The starting design was a 124-residue nanobody with no settled way of sitting on its target, a DUF3221 domain-containing protein from Paenibacillus. It could not be modelled in place with confidence, so none of its contacts could be trusted.

Target sequence: MKIFALLLTVLLTFSGCSSMESEGGAQRTEIIGNVTAEQLLAREPGADIFQWEGLVYLNAEEIEWVQEEELEPGDLVGTIQQVYEQNRPFVDGMATVLPEGTEIYESKPHLGPILLAKKGDTYIKYLALIEG

Starting nanobody: QVQLQQSGGGLVQAGGSLRLSCAASGRISNVNAFGWFRQAPGKEREFVGGIWWRFDFPTYADSVRGRFTISRDDAKATVYLQMNSLKPEDTAVYYCATSSSLLGLGNRELYDIWGQGTQVTVSS

Backbone model:
């Protein structure tokens, strides 16, 4: 696995709110709640992800049980709105690899947290990274 | 078919430390998460902590956060639970488990292969 592009996010927070910082001083690698795109990209800068409705979706081509599912596109749920660039917060509709305009569909049969991204005449399965 | 072999455990005094190991073998290509659970007598099996394998993202139950640490060894397909500052309330049988799901590390129902369990006893 190659790590491509250096993805350094420089967050210039305009401070006003300091109340959230006190407990994380010894935080090393723990994830609390669902993983964020920023956390995932810090570990794997070349990851193929997009964010939708607050969840990070990961390209599932390397996830065997997902690939074994016989899925077809269901309803269109939206399109990729922009490609991720350093210096910006990762927001819904943003993707690291999928181009702007890529259509995103629910799976059929509906299989939990899987969405399908249209690529020409085929679909790429993406799996939501849900902590619980 | 994945097999899990647990090791470690035993008797320790309160404030002490133990390290548990869980080694996976067999068809491990479908293992996407490891979880640690524990079960005290008369109670349901509860989540202790887990790790998404690919990204090395650990998470912990509130009752152990700051005291327990999960780490991994990719080459051996092994996950470790370092338990520090042990309390009598940590006394339980500890289980490791694996999941192919990548969904909810704390969701016991998503774990399909379970280790044999190891007793941890913390005396006061």
């Amino acid at each position: 696995m190659k790590i491509f592009a250096l993805l350094l996010t420089v967050l210039l927070t305009f401070s006003g709110c300091s109340s959230m910082e006190s407990e994380g001083g010894a935080q090393r690698t723990e994830i609390i709640g669902n993983v964020t795109a920023e956390q995932l990209l810090a570990r794997e800068p070349g990851a193929d992800i997009f964010q939708w409705e607050g969840l990070v979706y990961l390209n599932a081509e390397e996830i065997e049980w997902v690939q074994e599912e016989e899925l077809e596109p269901g309803d269109l749920v939206g399109t990729i709105q922009q490609v991720y660039e350093q210096n910006r917060p990762f927001v819904d509709g943003m993707a690291t690899v999928l181009p702007e305009g890529t259509e995103i569909y629910e799976s059929k049969p509906h299989l939990g947290p899987i969405l399908l991204a249209k690529k020409g005449d085929t679909y790429i399965k993406y799996l939501a990274l849900i902590e619980g | 078919q994945v097999q899990l072999q647990q090791s470690g455990g035993g008797l320790v005094q309160a404030g002490g430390s133990l390290r548990l190991s869980c080694a996976a073998s067999g068809r491990i290509s479908n293992v996407n998460a490891f979880g640690w659970f524990r079960q005290a007598p008369g109670k349901e099996r509860e989540f202790v902590g887990g790790i998404w394998w690919r990204f090395d993202f650990p998470t912990y139950a509130d009752s152990v956060r700051g005291r327990f640490t999960i780490s991994r060894d990719d080459a051996k397909a092994t996950v470790y639970l370092q338990m520090n500052s042990l309390k009598p309330e940590d006394t339980a049988v500890y289980y490791c488990a694996t999941s192919s799901s990548l969904l909810g590390l704390g969701n016991r129902e998503l774990y399909d292969i379970w280790g044999q369990g190891t007793q941890v006893t913390v005396s006061s």

All structures and outcomes here were computed rather than measured, with each effect on binding a computational verdict on how a structure prediction model rated the interface. Residues are numbered sequentially along each chain, without an antibody numbering scheme, and all edits were to the nanobody.

## Step 1: p.Trp52Phe/p.Leu105Phe

Trp52 in CDR2 and Leu105 in CDR3, neither with known partners, both became phenylalanine. The variant ranked lower than the start and was dropped. It still lacked a reliable pose, and the effects of shrinking one side chain and enlarging the other could not be separated.

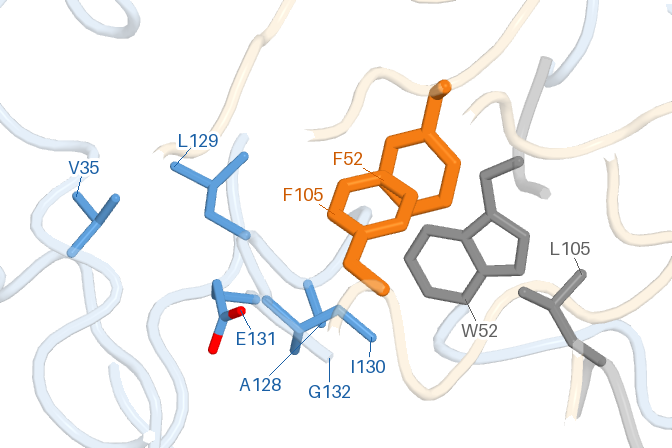
The p.Trp52Phe/p.Leu105Phe edits near target Val35 and Ala128 to Gly132, with old side chains in gray, new ones in orange and target residues in blue. These views use one predicted model apiece and draw its polar contacts as dashes; some don't hold up in repeat predictions, and the text doesn't count them.

## Step 2: p.Leu105Phe

The same CDR3 edit was tried alone on the starting design. Predicted affinity was again lower, and the placement remained uncertain. A bulky ring may have been hard to accommodate at position 105, though no contacts were available to show it.

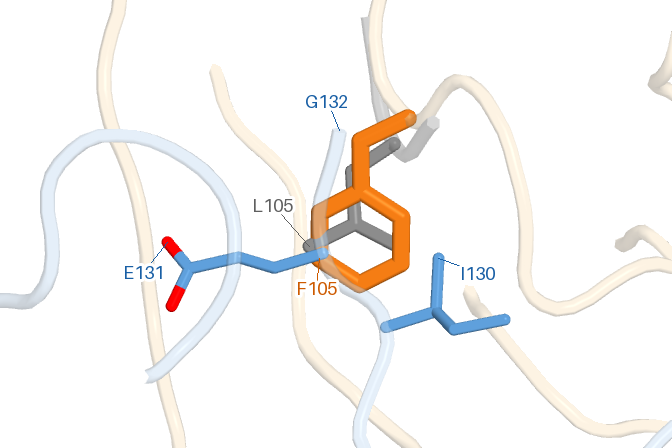
The p.Leu105Phe edit near target Ile130, Glu131 and Gly132, with the old binder laid onto the new pose.

## Step 3: p.Asn30Asp/p.Phe55Val

Asn30 in CDR1 took on a negative charge, and Phe55 in CDR2 traded its ring for a small branched side chain. Neither had established contacts. By the model, this variant was less likely to bind than the start. With no dependable pose, neither edit could be singled out as the cause.

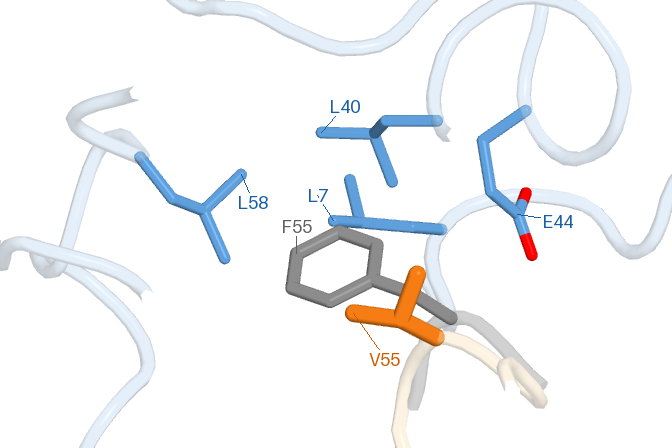
The p.Phe55Val edit near target Leu40, Glu44 and Leu58, with the old binder laid onto the new pose.

## Step 4: p.Arg54Gly

This edit removed the long, positive side chain of Arg54 in CDR2, whose partners were unknown. The result was expected to be a weaker binder, so the start remained the best design so far. Lost charge or a floppier loop might have been responsible, but the model offered no firm structure to check.

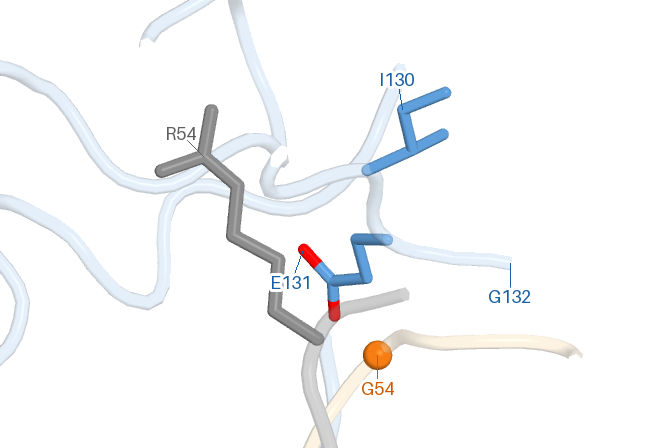
The p.Arg54Gly edit with target Ile130, Glu131 and Gly132, the old binder laid onto the new pose.

## Step 5: p.Leu105Val

Leu105 in CDR3, still without assigned contacts, was shortened to valine. The variant ranked higher and became the best design so far.

The nanobody now had a pose that could be read, yet Val105 only grazed the target's Glu131, too little to explain the gain. Since phenylalanine had ranked lower here, a compact side chain perhaps made it easier for CDR3 to settle beside the target's C-terminal end.

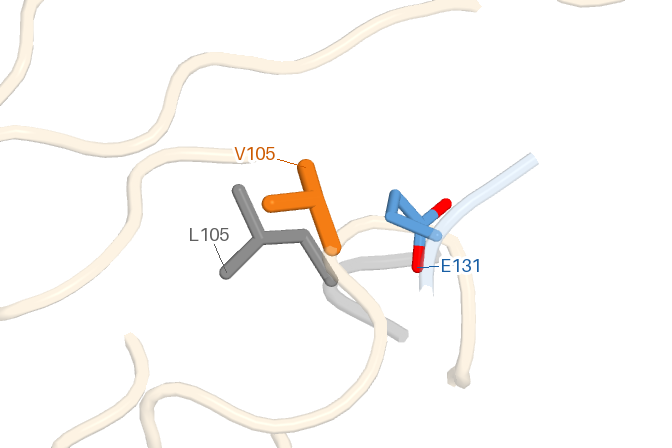
The p.Leu105Val edit beside target Glu131.

## Step 6: p.Leu102Ala

In the Val105 design, Leu102 of CDR3 rested against Ile63 in a target loop. Trimming it to alanine lowered the predicted affinity, and the edit was discarded. The pose became uncertain again, plausibly because a lone methyl group could not reach the isoleucine and preserve that hydrophobic contact.

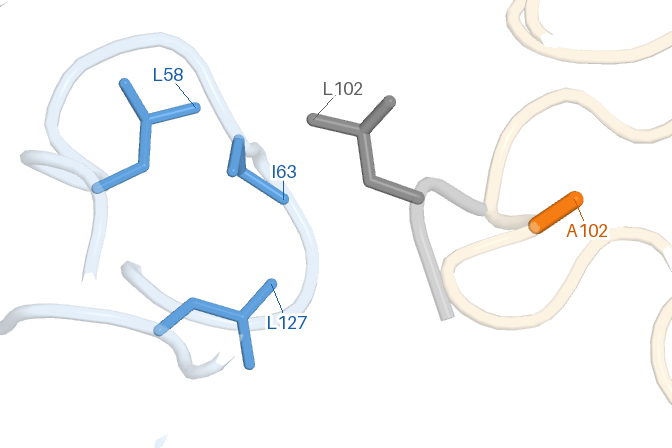
The p.Leu102Ala edit near target Leu58, Ile63 and Leu127, with the variant laid onto the earlier design's pose.

## Step 7: p.Arg54Tyr

Tyrosine replaced Arg54, which formed a salt bridge with the target's Glu44, just past a helix. The variant ranked far below the best design so far and could not be placed reliably. Tyrosine can donate a hydrogen bond but has no positive charge, so losing the ion pair was the likely cost. Glycine had lacked that charge too.

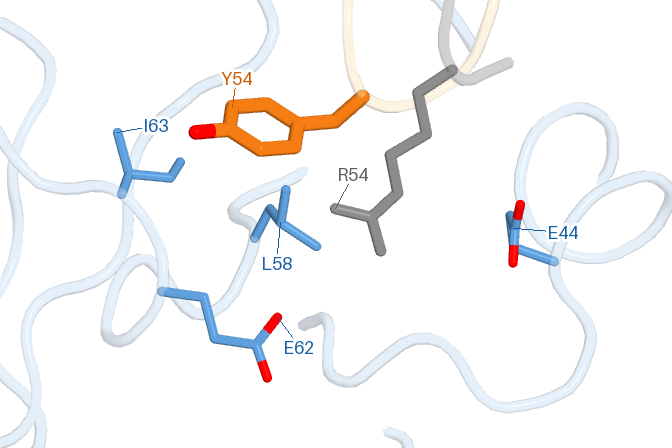
The p.Arg54Tyr edit with target Glu44, Leu58, Glu62 and Ile63.

## Step 8: p.Phe57Ser

Phe57 in CDR2 lay against the target's Ile31 and Val35 and the helical residues Gln39, Leu40 and Arg43. With serine in its place, the model judged the nanobody much less likely to bind and gave it no clear position. The ring had spanned a largely hydrophobic patch between strand and helix, which a small polar side chain probably left unfilled.

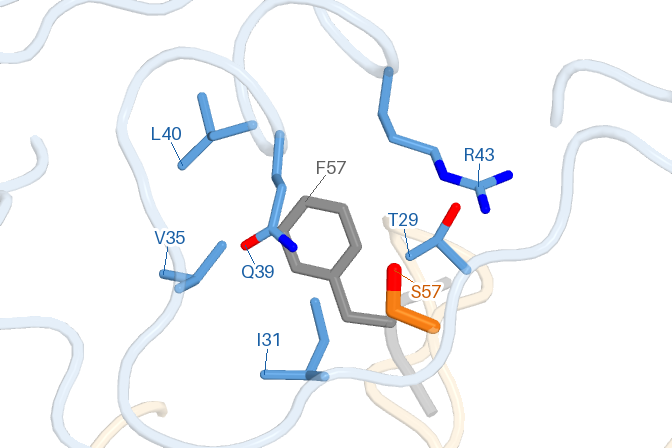
The p.Phe57Ser edit among target Thr29, Ile31, Val35, Gln39, Leu40 and Arg43.

## Step 9: p.Asp56Gln

Asp56 in CDR2, which lay against Arg28 on a target strand and made a salt bridge with it, became glutamine. Predicted affinity fell steeply, and no trustworthy pose remained. Glutamine is both neutral and longer, so it may have spoiled the spacing as well as the charge pairing.

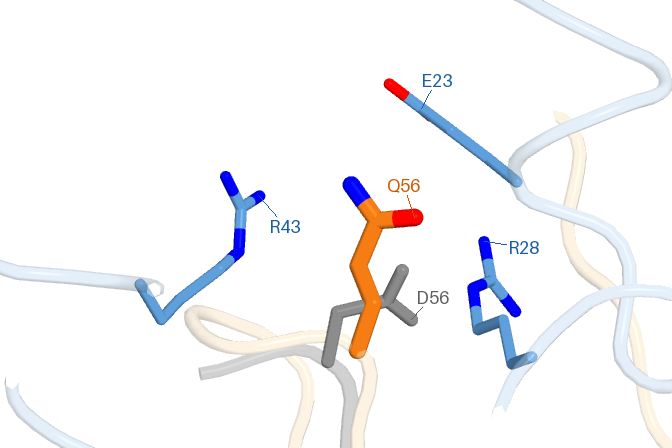
The p.Asp56Gln edit near target Glu23, Arg28 and Arg43, with the variant laid onto the earlier design's pose.

## Step 10: p.Trp52Asn/p.Val105His

Trp52, in contact with the target's Val35 and Leu129, became asparagine, while Val105, lightly touching Glu131, became histidine. The pair was expected to be a much weaker binder, and its placement was unresolved. Asparagine would cover those hydrophobic residues poorly, and histidine put bulk back at position 105. Either or both could have accounted for the drop.

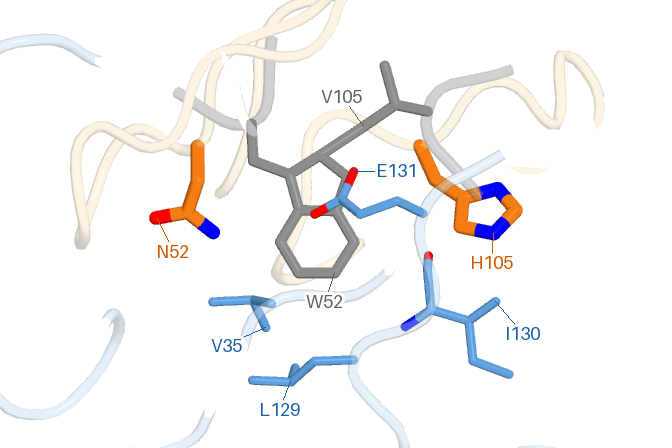
The p.Trp52Asn/p.Val105His edits with target Val35, Leu129, Ile130 and Glu131.

## Step 11: p.Arg54Lys/p.Pro58Glu

Lysine replaced Arg54, the partner of target Glu44, and glutamate replaced Pro58 in CDR2. The proline had touched the target's Arg28 and shared a backbone hydrogen bond with its Ile31. This variant ranked lower and had no firm pose.

Lysine kept the charge but lacked arginine's broad hydrogen-bonding tip, and the new glutamate might have been repelled by the target's Glu30. The combined result could not distinguish these possibilities.

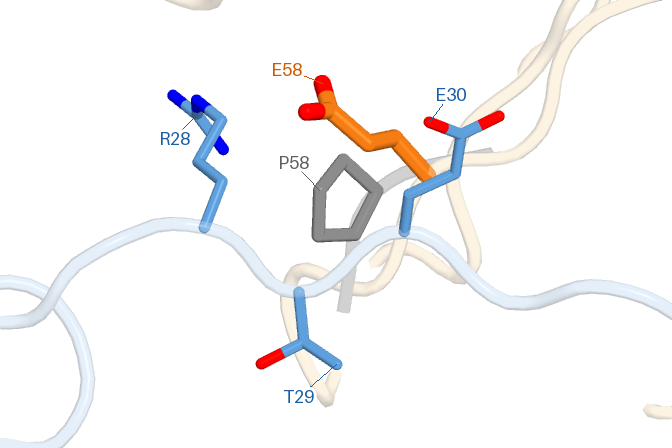
The p.Pro58Glu edit beside target Arg28, Thr29 and Glu30.

## Step 12: p.Phe55Leu

Phe55 sat against the target's Leu40, Glu44 and Leu58, with its backbone hydrogen-bonded to Arg43. Changing it to leucine made binding far less likely, by the model, and the Val105 design stayed in place. The variant had no dependable pose. Hydrophobicity alone seemed insufficient here, suggesting that the site needed the broad face of an aromatic ring.

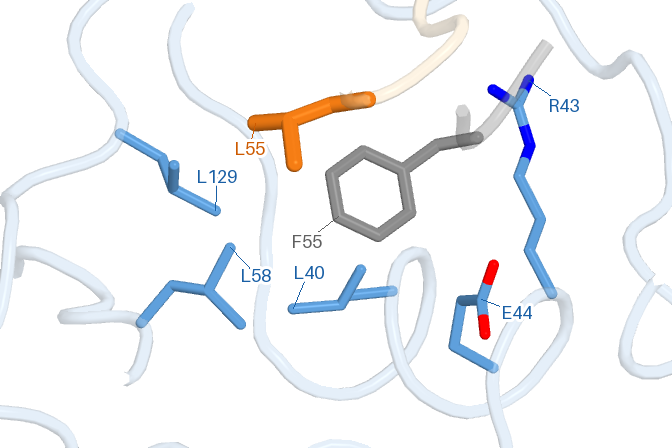
The p.Phe55Leu edit among target Leu40, Arg43, Glu44, Leu58 and Leu129.

## Step 13: p.Phe55Trp/p.Leu103Ile

Phe55, on that same patch, became tryptophan. In CDR3, Leu103, which touched the target's Trp65 and Pro113, became isoleucine. Predicted affinity was higher, and both edits were carried forward.

Trp55 held on to Leu40, Leu58 and the backbone bond to Arg43. It also packed against Arg43 and Leu129 and hydrogen-bonded to Glu44, as a larger ring with an NH group can. Ile103 kept Pro113 and exchanged Trp65 for Leu127, while the nanobody's Gly106 gained a backbone-to-backbone bond with Glu131. The tryptophan offered an appealing explanation, but this step could not divide the credit.

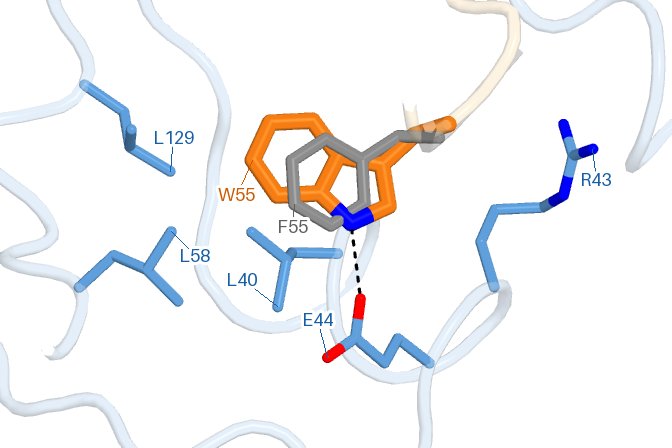
The p.Phe55Trp edit among target Leu40, Arg43, Glu44, Leu58 and Leu129.

## Step 14: p.Pro58Val

Pro58 now lay along the target strand at Arg28, Thr29 and Glu30, still backbone-bonded to Ile31. With valine there, the design ranked far higher and became the best design so far.

Val58 packed against Arg28 and Glu30, kept the Ile31 bond and added a backbone-to-backbone bond with Thr29. Proline has no backbone NH to donate, whereas valine has one and favors an extended shape, so CDR2 probably paired better with the strand. Glutamate also has that NH, but its charge or the accompanying edit may have masked any benefit in step 11.

Elsewhere, the nanobody's Phe57 reached Thr29, and the backbones of Gly104 and Val105 bonded to Glu131. Its Thr59 lost a hydrogen bond to Glu131, and Leu102 lost contact with Leu127 and Leu129.

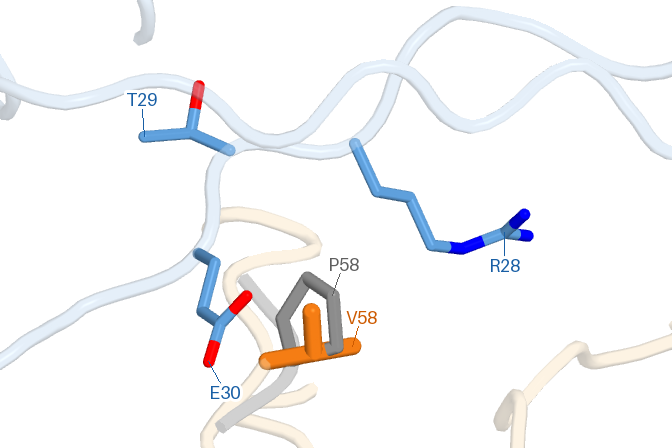
The p.Pro58Val edit along target Arg28, Thr29 and Glu30, with the old binder laid onto the new pose.

## Step 15: p.Trp55Phe

Trp55, which touched the target's Leu40, Arg43, Glu44, Leu58 and Leu129, was returned to phenylalanine. The model expected a weaker binder, so tryptophan stayed.

Phe55 retained Leu40, Glu44 and the backbone bond to Arg43, but lost its other packing and the hydrogen bond to Glu44. New contacts from the nanobody's Arg72 to Arg28, and from Ile103 to Pro113 and Ile130, evidently did not compensate. This single edit showed that tryptophan itself helped in this background, probably through its reach and ring NH.

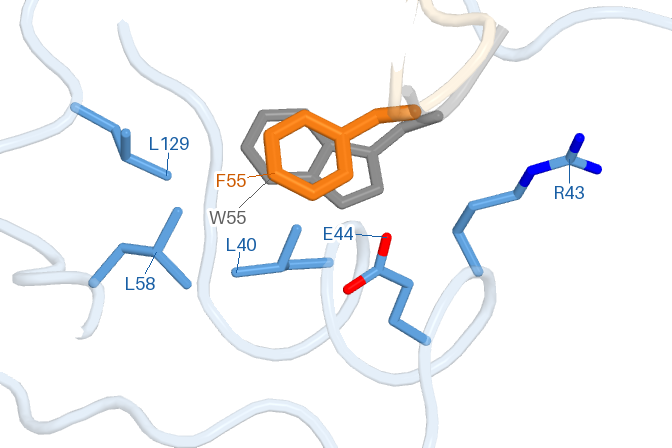
The p.Trp55Phe edit among target Leu40, Arg43, Glu44, Leu58 and Leu129.

## Step 16: p.Trp55Asn/p.Asp56Glu

Asparagine replaced Trp55 on the patch around target Leu40 and Leu58, and glutamate replaced Asp56, the salt-bridge partner of Arg28. Predicted affinity was far lower, the pose became unreliable, and the edits were dropped. Losing the ring fitted the other results at position 55, but the longer acid could also have misaligned the salt bridge.

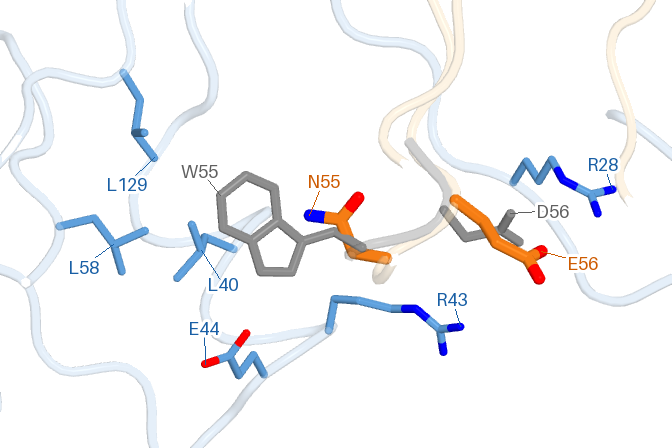
The p.Trp55Asn/p.Asp56Glu edits near target Arg28, Leu40, Arg43, Glu44, Leu58 and Leu129, with the variant laid onto the earlier design's pose.

## The resulting design

The best design overall came from step 14 and carried p.Phe55Trp/p.Pro58Val/p.Leu103Ile/p.Leu105Val. It ranked far above the start, with a confidently predicted interface.

Final nanobody: QVQLQQSGGGLVQAGGSLRLSCAASGRISNVNAFGWFRQAPGKEREFVGGIWWRWDFVTYADSVRGRFTISRDDAKATVYLQMNSLKPEDTAVYYCATSSSLIGVGNRELYDIWGQGTQVTVSS

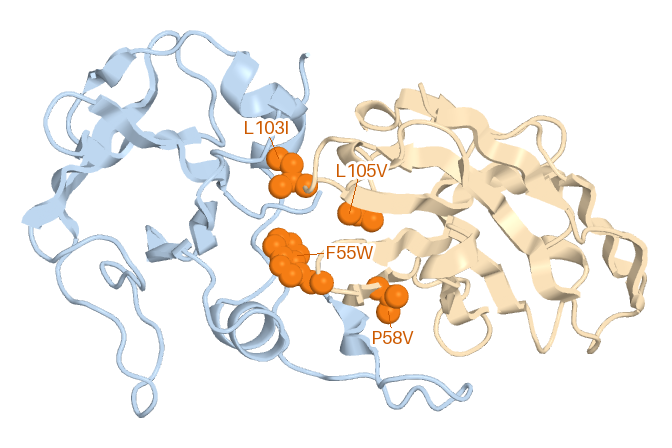
The whole final complex, with the target in pale blue, the nanobody in pale orange and side chains that differ from the start as orange spheres.

## What this target wants

The predictions favored an interface led by CDR2. Its large aromatics, Trp55 and Phe57, covered the target's helix around Leu40 and Arg43 and nearby hydrophobic residues. Opposite charges accompanied them, with Arg54 meeting Glu44 and Asp56 meeting Arg28. Position 58 did best with valine, whose backbone paired with target Thr29 and Ile31. Trp52 covered Ile31 and Val35, although it was never changed alone.

In CDR3, the model favored leucine at 102 against target Ile63 and a compact valine at 105, where the backbone bonded to Glu131. Ile103 met Leu127 and Leu129, but its own contribution was not isolated. Further support appeared to come from the nanobody's Asn30, bonded to Glu64, and its framework Tyr60 and Arg65, both against Glu30.

By these predictions, a binder should avoid smaller or non-aromatic side chains at 55 and 57, neutral ones at 54 and 56, proline at 58, a trimmed side chain at 102 and a bulky ring at 105.